The target is the Hpt domain-containing protein from Celeribacter sp.

Target sequence: MINISSLKTLENEIGYEDFMEVATLFLSEMDEALEKLPQIKDAPAMGDTLHFLKGASLNLGLTEFSELCISGEHHAKLGQIDAIDSAKIAEVYTASRHCLTDYLSGIGNTD

Starting nanobody, numbered sequentially along the chain: QVQLVESGGGLVQPGRSLRLSCAASGYPIRLLYIAWYRQAPGKQRELVASIFVLDETDYADSVKGRFTISRDNGKNTVYLQMNSLKPEDTAVYYCNVMNNSYWGQGTQVTVSS

A model of the two together, with the target as the first chain:
């Protein structure tokens, strides 16, 4: 699920073109991070990756996904990689990504 | 692509301050998620502070209240103001775009009596 209010706030503050660029860049970066996530065995590296995903997702209104990233980062800081459900994180990301891309296509300046 | 160059390191006594600079070129920093990292000899690189769009910041627990990350979009530069420096802050400091695997040379900070 996405938080439209957060997205509108960001767009209002930086403008439509910068907002679209930030959103596009961060979707690409999150996609790459999600591809690597199941392969990360080092707890500090996992924590760094989840920290990035948390920050990017909060700023793009991916509220449900960001909660999983927050929890995952906490586990990684404790060395508890086995407690991090990478499959669940990827599942929620995929759903959240779809909602966001639908939103972005709806605010396009195509008319 | 964005190019990032760190500067401002040096040798200082405990309790003193330094300001590190991360000068960017090739892309506007106002649209980037940028962080300062540090690596002490024999230790893993650790995240120190991060800054995102709308100046949202986060800090490692070890530096909260002493370090401040900020940016000047007009100069395309990110800063790390480091106050109340301790010997344990001695490290090479790097700035980078979050989730980027390319690293520059960094800038050495040495805190010693």
């Amino acid at each position: 699920m996405i938080n439209i209010s957060s997205l509108k706030t960001l767009e209002n503050e930086i403008g439509y073109e910068d907002f679209m660029e930030v959103a596009t860049l961060f979707l690409s970066e999150m996609d790459e991070a999600l591809e690597k996530l199941p392969q990360i065995k080092d707890a500090p590296a996992m924590g760094d990756t989840l920290h990035f995903l948390k920050g990017a997702s909060l700023n793009l209104g991916l509220t449900e996904f960001s909660e999983l990233c927050i929890s995952g980062e906490h586990h990684a800081k404790l060395g508890q990689i086995d407690a991090i459900d990478s499959a669940k994180i990827a599942e929620v990301y995929t759903a959240s990504r779809h909602c966001l891309t639908d939103y972005l296509s709806g605010i396009g300046n195509t008319d | 692509q964005v190019q990032l160059v760190e500067s401002g390191g040096g040798l200082v006594q405990p309790g003193r301050s330094l300001r590190l600079s991360c000068a960017a070129s090739g892309y506007p920093i106002r649209l980037l998620y940028i962080a300062w990292y540090r690596q002490a000899p024999g230790k893993q690189r650790e995240l120190v502070a991060s800054i995102f769009v709308l100046d949202e910041t986060d800090y490692a627990d070890s530096v909260k209240g002493r370090f401040t990350i900020s940016r000047d979009n007009g100069k395309n530069t990110v800063y790390l103001q480091m106050n109340s420096l301790k010997p344990e802050d001695t490290a090479v400091y790097y700035c980078n775009v979050m989730n980027n695997s390319y690293w520059g040379q960094g800038t050495q900070v040495t805190v010693s009596s």

All structures and outcomes here are computed, with binding judged from modelled interfaces and never measured.

## Mutant 1: L31F

L31F in CDR1 leaves predicted affinity essentially unchanged. The binder's Leu31 lies against target Asp18, Glu21 and Val22, and phenylalanine trades Glu21 for Ile14. With small gains and a loss elsewhere, the exchange appears to balance out. The starting design remains the running best.

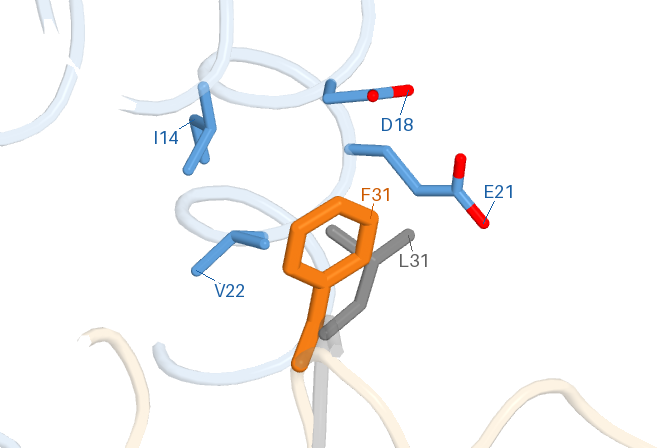
L31F near target Ile14, Asp18, Glu21 and Val22, with the old side chain in gray, the new one in orange and target residues in blue. Each close-up shows one of several predicted models, with close polar atoms joined by dashes; the text counts only contacts that most of the models share.

## Mutant 2: R30K, Y33W, V53L

Combining R30K and Y33W in CDR1 with V53L in CDR2 gives what is expected to be a weaker binder. Lysine preserves the salt bridge to target Asp18, and leucine moves from target Ile14 to Leu10 and Val22. Tryptophan gives up the tyrosine's contacts with target Phe26, Phe52 and Gly55 and meets only His51. Losing that aromatic packing is a plausible cause, although no mutation is isolated.

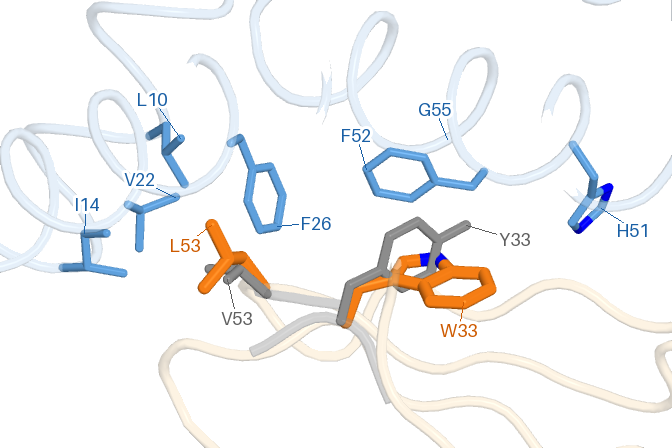
Y33W and V53L, with target residues including Leu10, Val22, Phe26, His51 and Phe52.

## Mutant 3: V53W

With V53W, predicted affinity decreases sharply. The binder's Val53 contacts target Ile14, whereas tryptophan reaches Leu10, Val22, Phe26, Asn59 and Leu60. The broader contact does not explain the decline, but the rigid indole may be too bulky to sit comfortably in this hydrophobic patch.

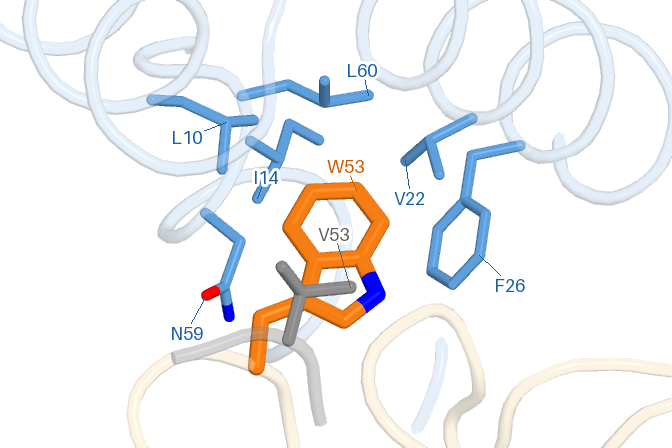
V53W among target Leu10, Ile14, Val22, Phe26, Asn59 and Leu60.

## Mutant 4: R30Q, D58Q

The modelled interface deteriorates markedly under R30Q and D58Q. Two salt bridges disappear, from binder Arg30 to target Asp18 and from binder Asp58 to target Lys54. The new Gln30 finds no lasting partner, while Gln58 hydrogen-bonds to target His51 and Lys54. Neutral amides seem to be poor replacements here, though the cost cannot be divided between the sites.

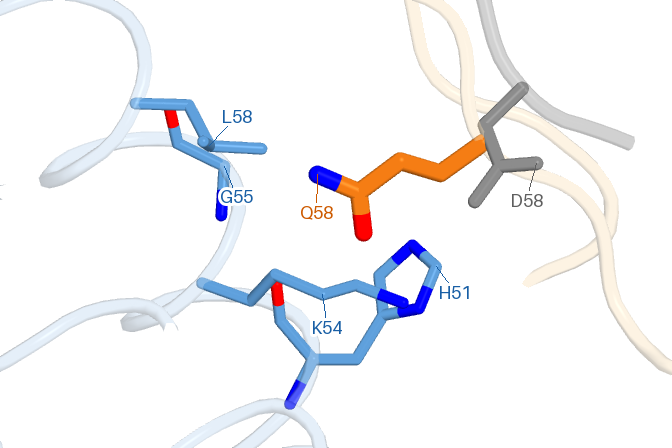
D58Q beside target His51, Lys54, Gly55 and Leu58.

## Mutant 5: N99I

N99I in CDR3 is expected to make a weaker binder. The binder's Asn99 hydrogen-bonds to the side chain and backbone of target Glu29 and rests against target Phe52. Isoleucine has no polar group to offer and only grazes Glu29, so the lost bonds probably matter.

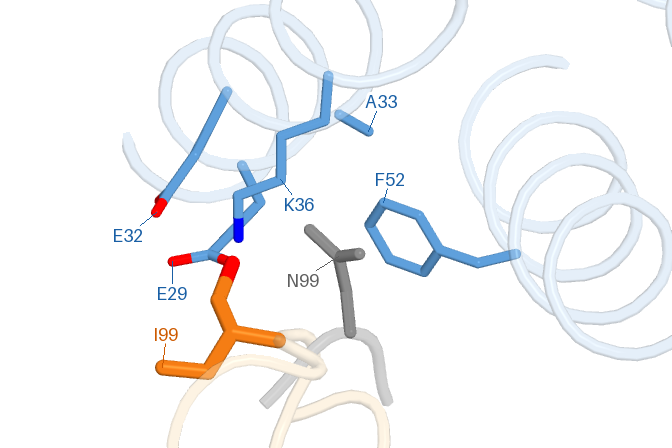
N99I near target Glu29, Glu32, Ala33, Lys36 and Phe52.

## Mutant 6: L31W

Predicted affinity decreases with L31W. Tryptophan contacts target Ile14, Asp18 and Val22, just as phenylalanine does, but the salt bridge from binder Arg30 to target Asp18 is lost. The larger ring may crowd its neighbor out of that pairing.

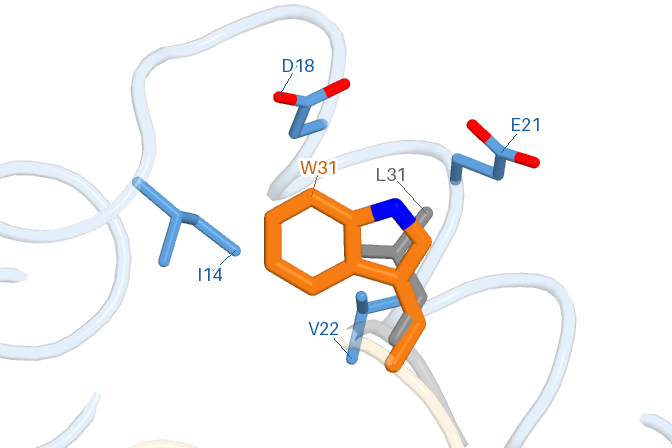
L31W beside target Ile14, Asp18, Glu21 and Val22.

## Mutant 7: Y27F

Y27F in CDR1 causes the modelled interface to deteriorate. The binder's Tyr27 lies against target Glu21 and hydrogen-bonds to it. Without the hydroxyl, the ring contacts target Leu25 instead, which suggests that a donor for Glu21 is worth more than this hydrophobic contact.

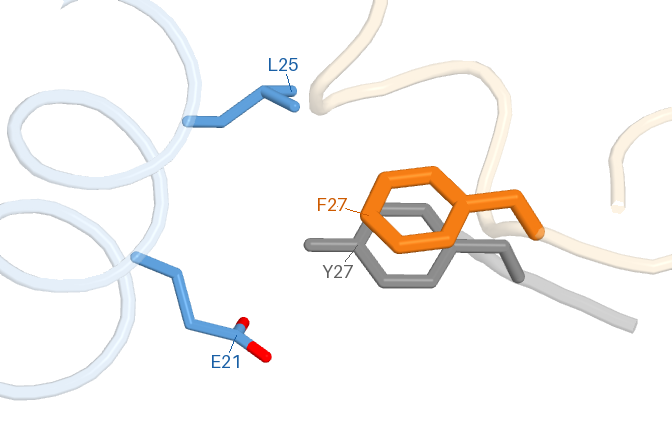
Y27F with target Glu21 and Leu25.

## Mutant 8: S50L, E56Q, N99W

S50L and E56Q in CDR2, together with N99W, yield what is expected to be a much weaker binder. No reliable complex emerges, so the new contacts cannot be read. Beforehand, binder Ser50 only brushes target His51 and binder Glu56 has no stable partner. Asn99 has the most to lose, including its bonds to target Glu29, but any of the mutations could contribute.

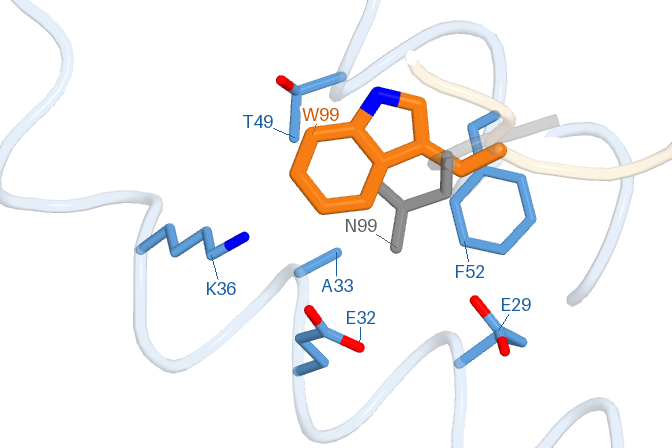
N99W near target Glu29, Glu32, Lys36, Thr49 and Phe52.

## Mutant 9: V53A

V53A lowers predicted affinity. Alanine loses the valine's contact with target Ile14 and makes only glancing contact with Leu10 and Asn59. Taken with V53W, this suggests that the site needs some hydrophobic bulk but accepts only a limited amount.

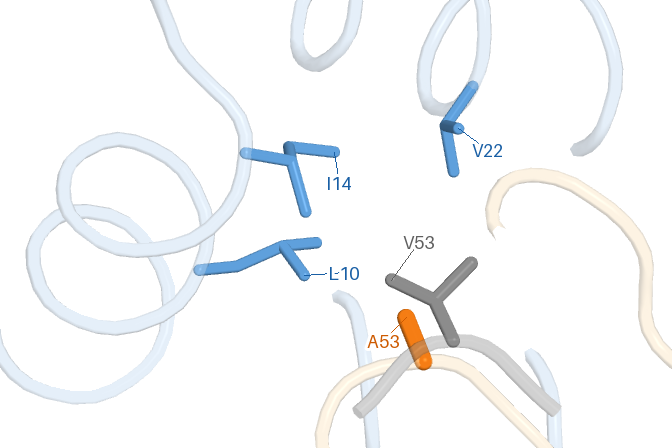
V53A near target Leu10, Ile14 and Val22.

## Mutant 10: F52S

After F52S in CDR2, the modelled interface deteriorates severely. The binder's Phe52 sits against target Phe26 and Asn59, and with serine in its place the nanobody has no dependable docking position. The ring appears to be an anchor that a small polar side chain cannot replace.

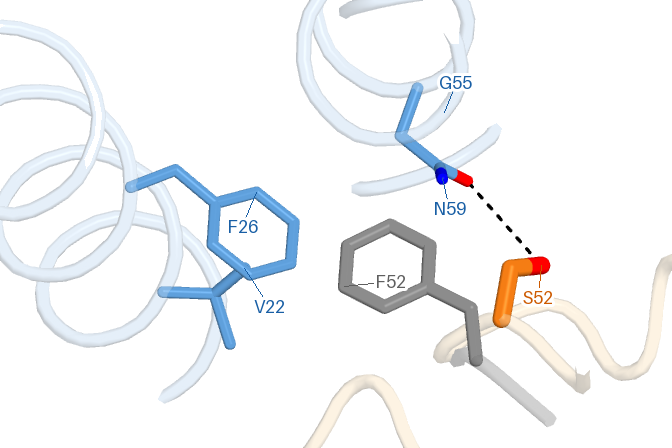
F52S with target Val22, Phe26, Gly55 and Asn59.

## Mutant 11: F52Y, N99L

The mutant carrying F52Y and N99L is expected to be a weaker binder. Tyrosine contacts target Gly55 in place of Phe26 and Asn59, perhaps because its hydroxyl fits poorly on the hydrophobic surface. Leucine touches target Leu25 and Glu29 but cannot form the asparagine's hydrogen bonds. Either change could be responsible.

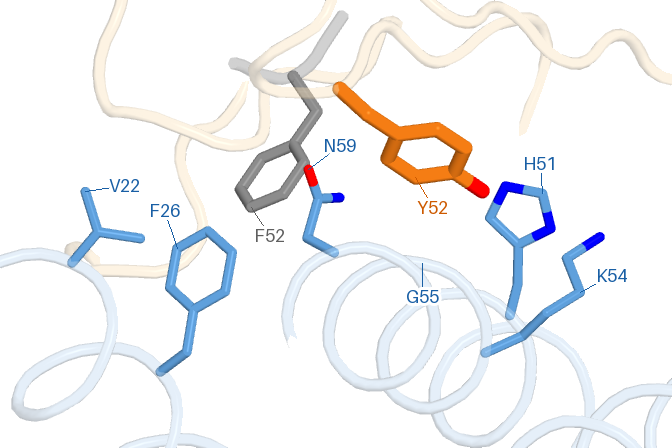
F52Y with target residues including Phe26, His51, Gly55 and Asn59.

## Mutant 12: Y33T

Y33T brings a large decrease in predicted affinity. The binder's Tyr33 spans target Phe26, Phe52 and Gly55, and the threonine mutant cannot be placed on the target with confidence. Threonine is probably too short to cover this surface, marking Tyr33 as another likely anchor.

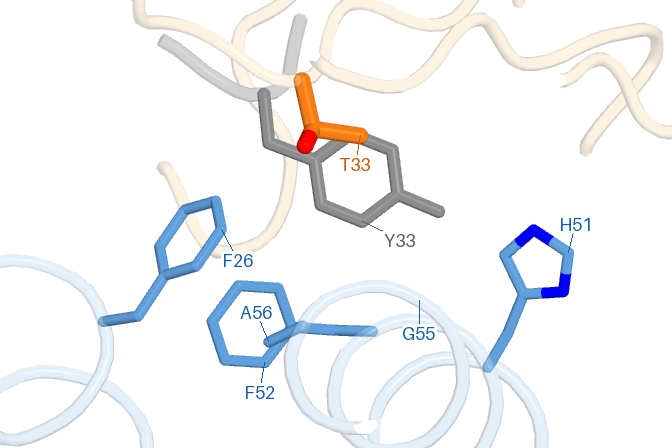
Y33T near target Phe26, His51, Phe52, Gly55 and Ala56.

## Mutant 13: L54N, D58W

With L54N and D58W in CDR2, the modelled interface improves. The binder's Leu54 contacts target Leu10 and Glu13, and asparagine keeps Leu10 while hydrogen-bonding to Glu13 and Asn59. Tryptophan at 58 gives up the salt bridge to target Lys54 but lays a broad ring against His51. Binder Arg30 and Met98 also gain packing against target Asp18 and His51, respectively.

Neither mutation can be credited alone, but the Lys54 salt bridge is evidently dispensable in this combination. Both mutations pass into the new running best.

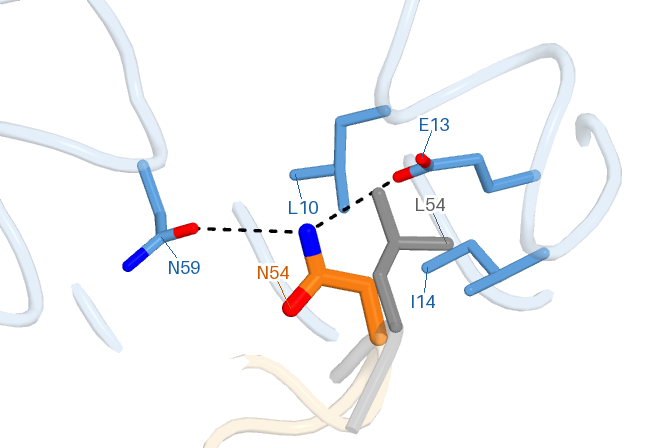
L54N with target Leu10, Glu13, Ile14 and Asn59.

## Mutant 14: I29S, E56Q, N99M

Adding I29S in CDR1, E56Q and N99M sharply decreases predicted affinity. Ser29 grazes target Asp18 where isoleucine had no steady partner, and Gln56 trades a faint contact with target Asn59 for one with Leu58. Met99 keeps the asparagine's contact with target Phe52 and adds Asp48.

The nanobody also shifts. Its Leu32 meets target Val22 and Leu25, while its Tyr27 and Leu31 both lose target Glu21. Leaving that carboxylate without its donor may contribute to the decline.

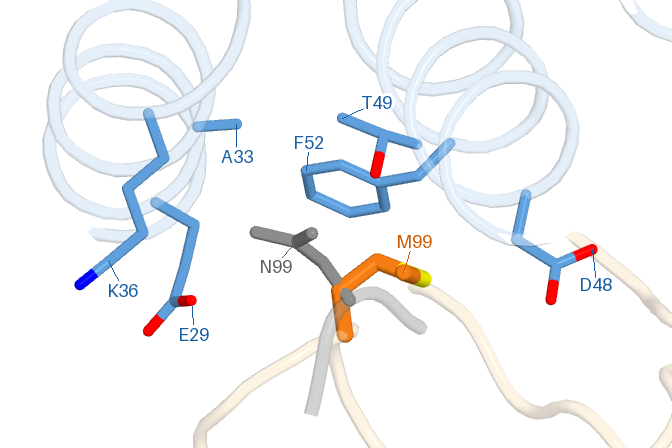
N99M with target residues including Glu29, Asp48, Thr49 and Phe52.

## Mutant 15: L31W, Y33M, F52S

L31W, Y33M and F52S together are expected to give a far weaker binder, and no credible bound arrangement is found. The mutations remove both binder rings that contact target Phe26 and enlarge the residue beside target Asp18. The result is consistent with the losses from single mutations at each of these positions.

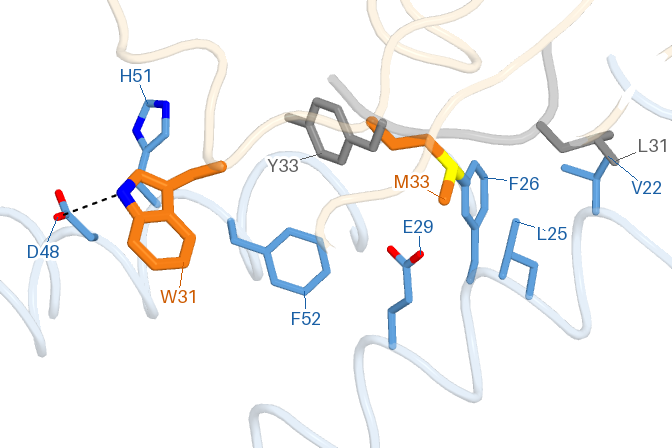
Y33M and L31W, with target residues including Val22, Leu25, Phe26, His51 and Phe52.

## Mutant 16: I29S, N54L, E56Q

Predicted affinity increases with I29S, N54L and E56Q. Ser29 hydrogen-bonds to target Glu21, which isoleucine could not do, and Gln56 turns a faint contact with target Asn59 into a hydrogen bond. The restored Leu54 gives up the asparagine's hydrogen bonds and lies against target Leu10 and Glu13. The nanobody shifts, bringing its Leu32 onto target Val22, Leu25 and Phe26. Binder Tyr27 and Leu31 again lose Glu21, but this time Ser29 supplies a donor.

Mutant 14 shares I29S and E56Q, so their value seems to depend on having Leu54, Asn99 or both. This mutant becomes the running best, retaining Trp58.

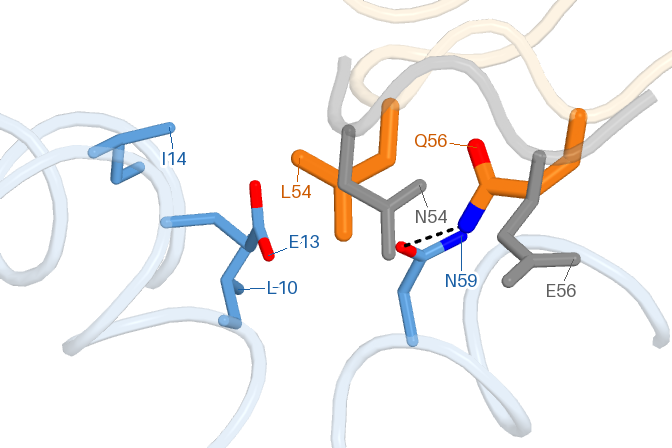
N54L and E56Q beside target Leu10, Glu13, Ile14 and Asn59.

## Mutant 17: F52T, Q56S

F52T and Q56S make the modelled interface deteriorate greatly, leaving the binding position uncertain. In the running best, binder Phe52 covers target Phe26, Phe52, Gly55 and Ala56, and binder Gln56 bonds to target Asn59. By analogy with F52S, removing the ring is the likelier cause, though shortening Gln56 may add to it.

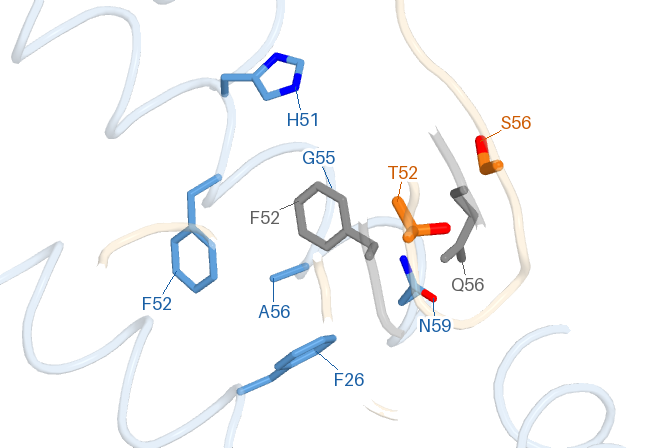
F52T and Q56S near target Phe26, His51, Phe52, Gly55, Ala56 and Asn59.

## Mutant 18: N100D

The N100D mutant, altered in CDR3, is expected to be a weaker binder. Neither side chain contacts the target consistently, and the only loss is the packing of binder Arg30 against target Asp18. Direct contacts do not explain the result, although added negative charge may be unfavorable near this acidic target.

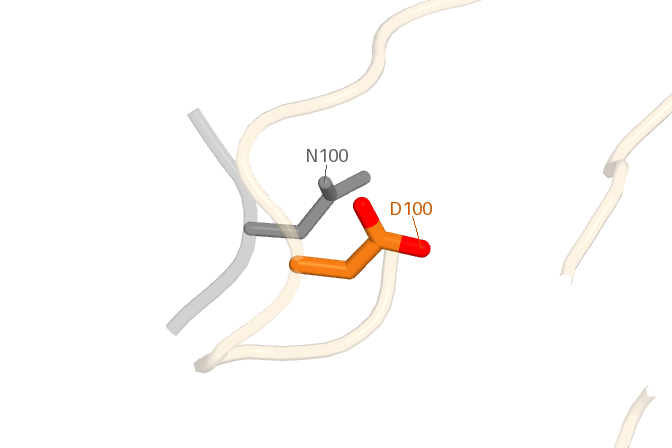
N100D, with no target residue close enough to be drawn.

## Mutant 19: V53I

V53I increases predicted affinity. In the shifted arrangement, binder Val53 contacts target Phe26, and isoleucine keeps that contact while reaching Val22. One extra carbon seems to fill the space while preserving valine's branched shape. Alanine, tryptophan and leucine (the last in combination) fared worse, though all were tried before the shift. V53I joins the running best.

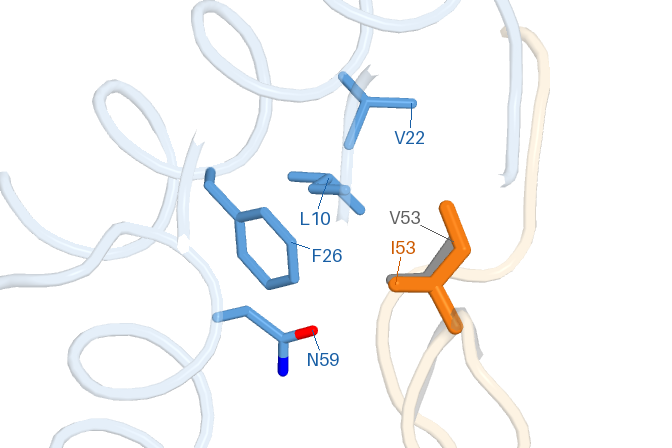
V53I among target Leu10, Val22, Phe26 and Asn59.

## The overall best design

Mutant 19 is the overall best, differing from the start by I29S, V53I, E56Q and D58W. Its interface is modelled with confidence, and it is expected to be a much stronger binder than the starting nanobody.

Final sequence: QVQLVESGGGLVQPGRSLRLSCAASGYPSRLLYIAWYRQAPGKQRELVASIFILDQTWYADSVKGRFTISRDNGKNTVYLQMNSLKPEDTAVYYCNVMNNSYWGQGTQVTVSS

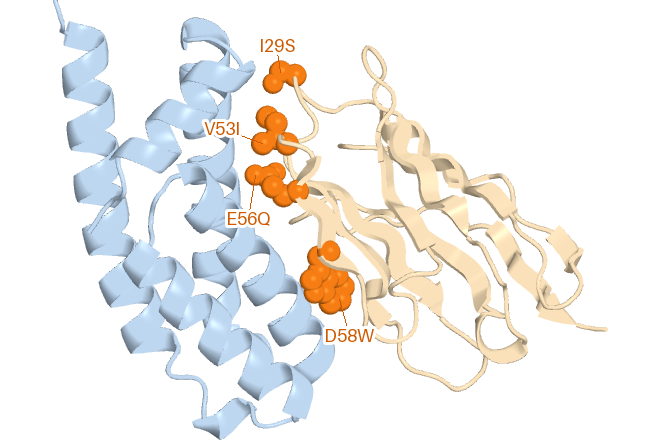
The final complex, with the target in pale blue, the binder in pale orange and side chains that differ from the start as orange spheres.

## What the target wants from a binder

The predictions favor a hydrophobic center covering target Val22, Leu25, Phe26 and Phe52. Binder Phe52 and Tyr33 provide the aromatic anchors, supported by Leu32, Met98 and a medium-sized branched residue at 53, preferably isoleucine. Binder Leu54 covers target Leu10 and Trp58 lies against target His51, though neither is tested alone.

Around this center, the predictions favor polar partners: a positive side chain at binder position 30 for target Asp18, a donor for target Glu21 (Tyr27 or, after the shift, Ser29), and Asn99 for target Glu29. Binder Gln56 suits target Asn59 in the final combination.

They disfavor small residues at binder positions 33 and 52, tryptophan at 31 or 53, alanine at 53, hydrophobic replacements for Asn99 and aspartate at 100. Extra contacts appear to help only when the side chain fits and the surrounding polar pairings are kept or replaced.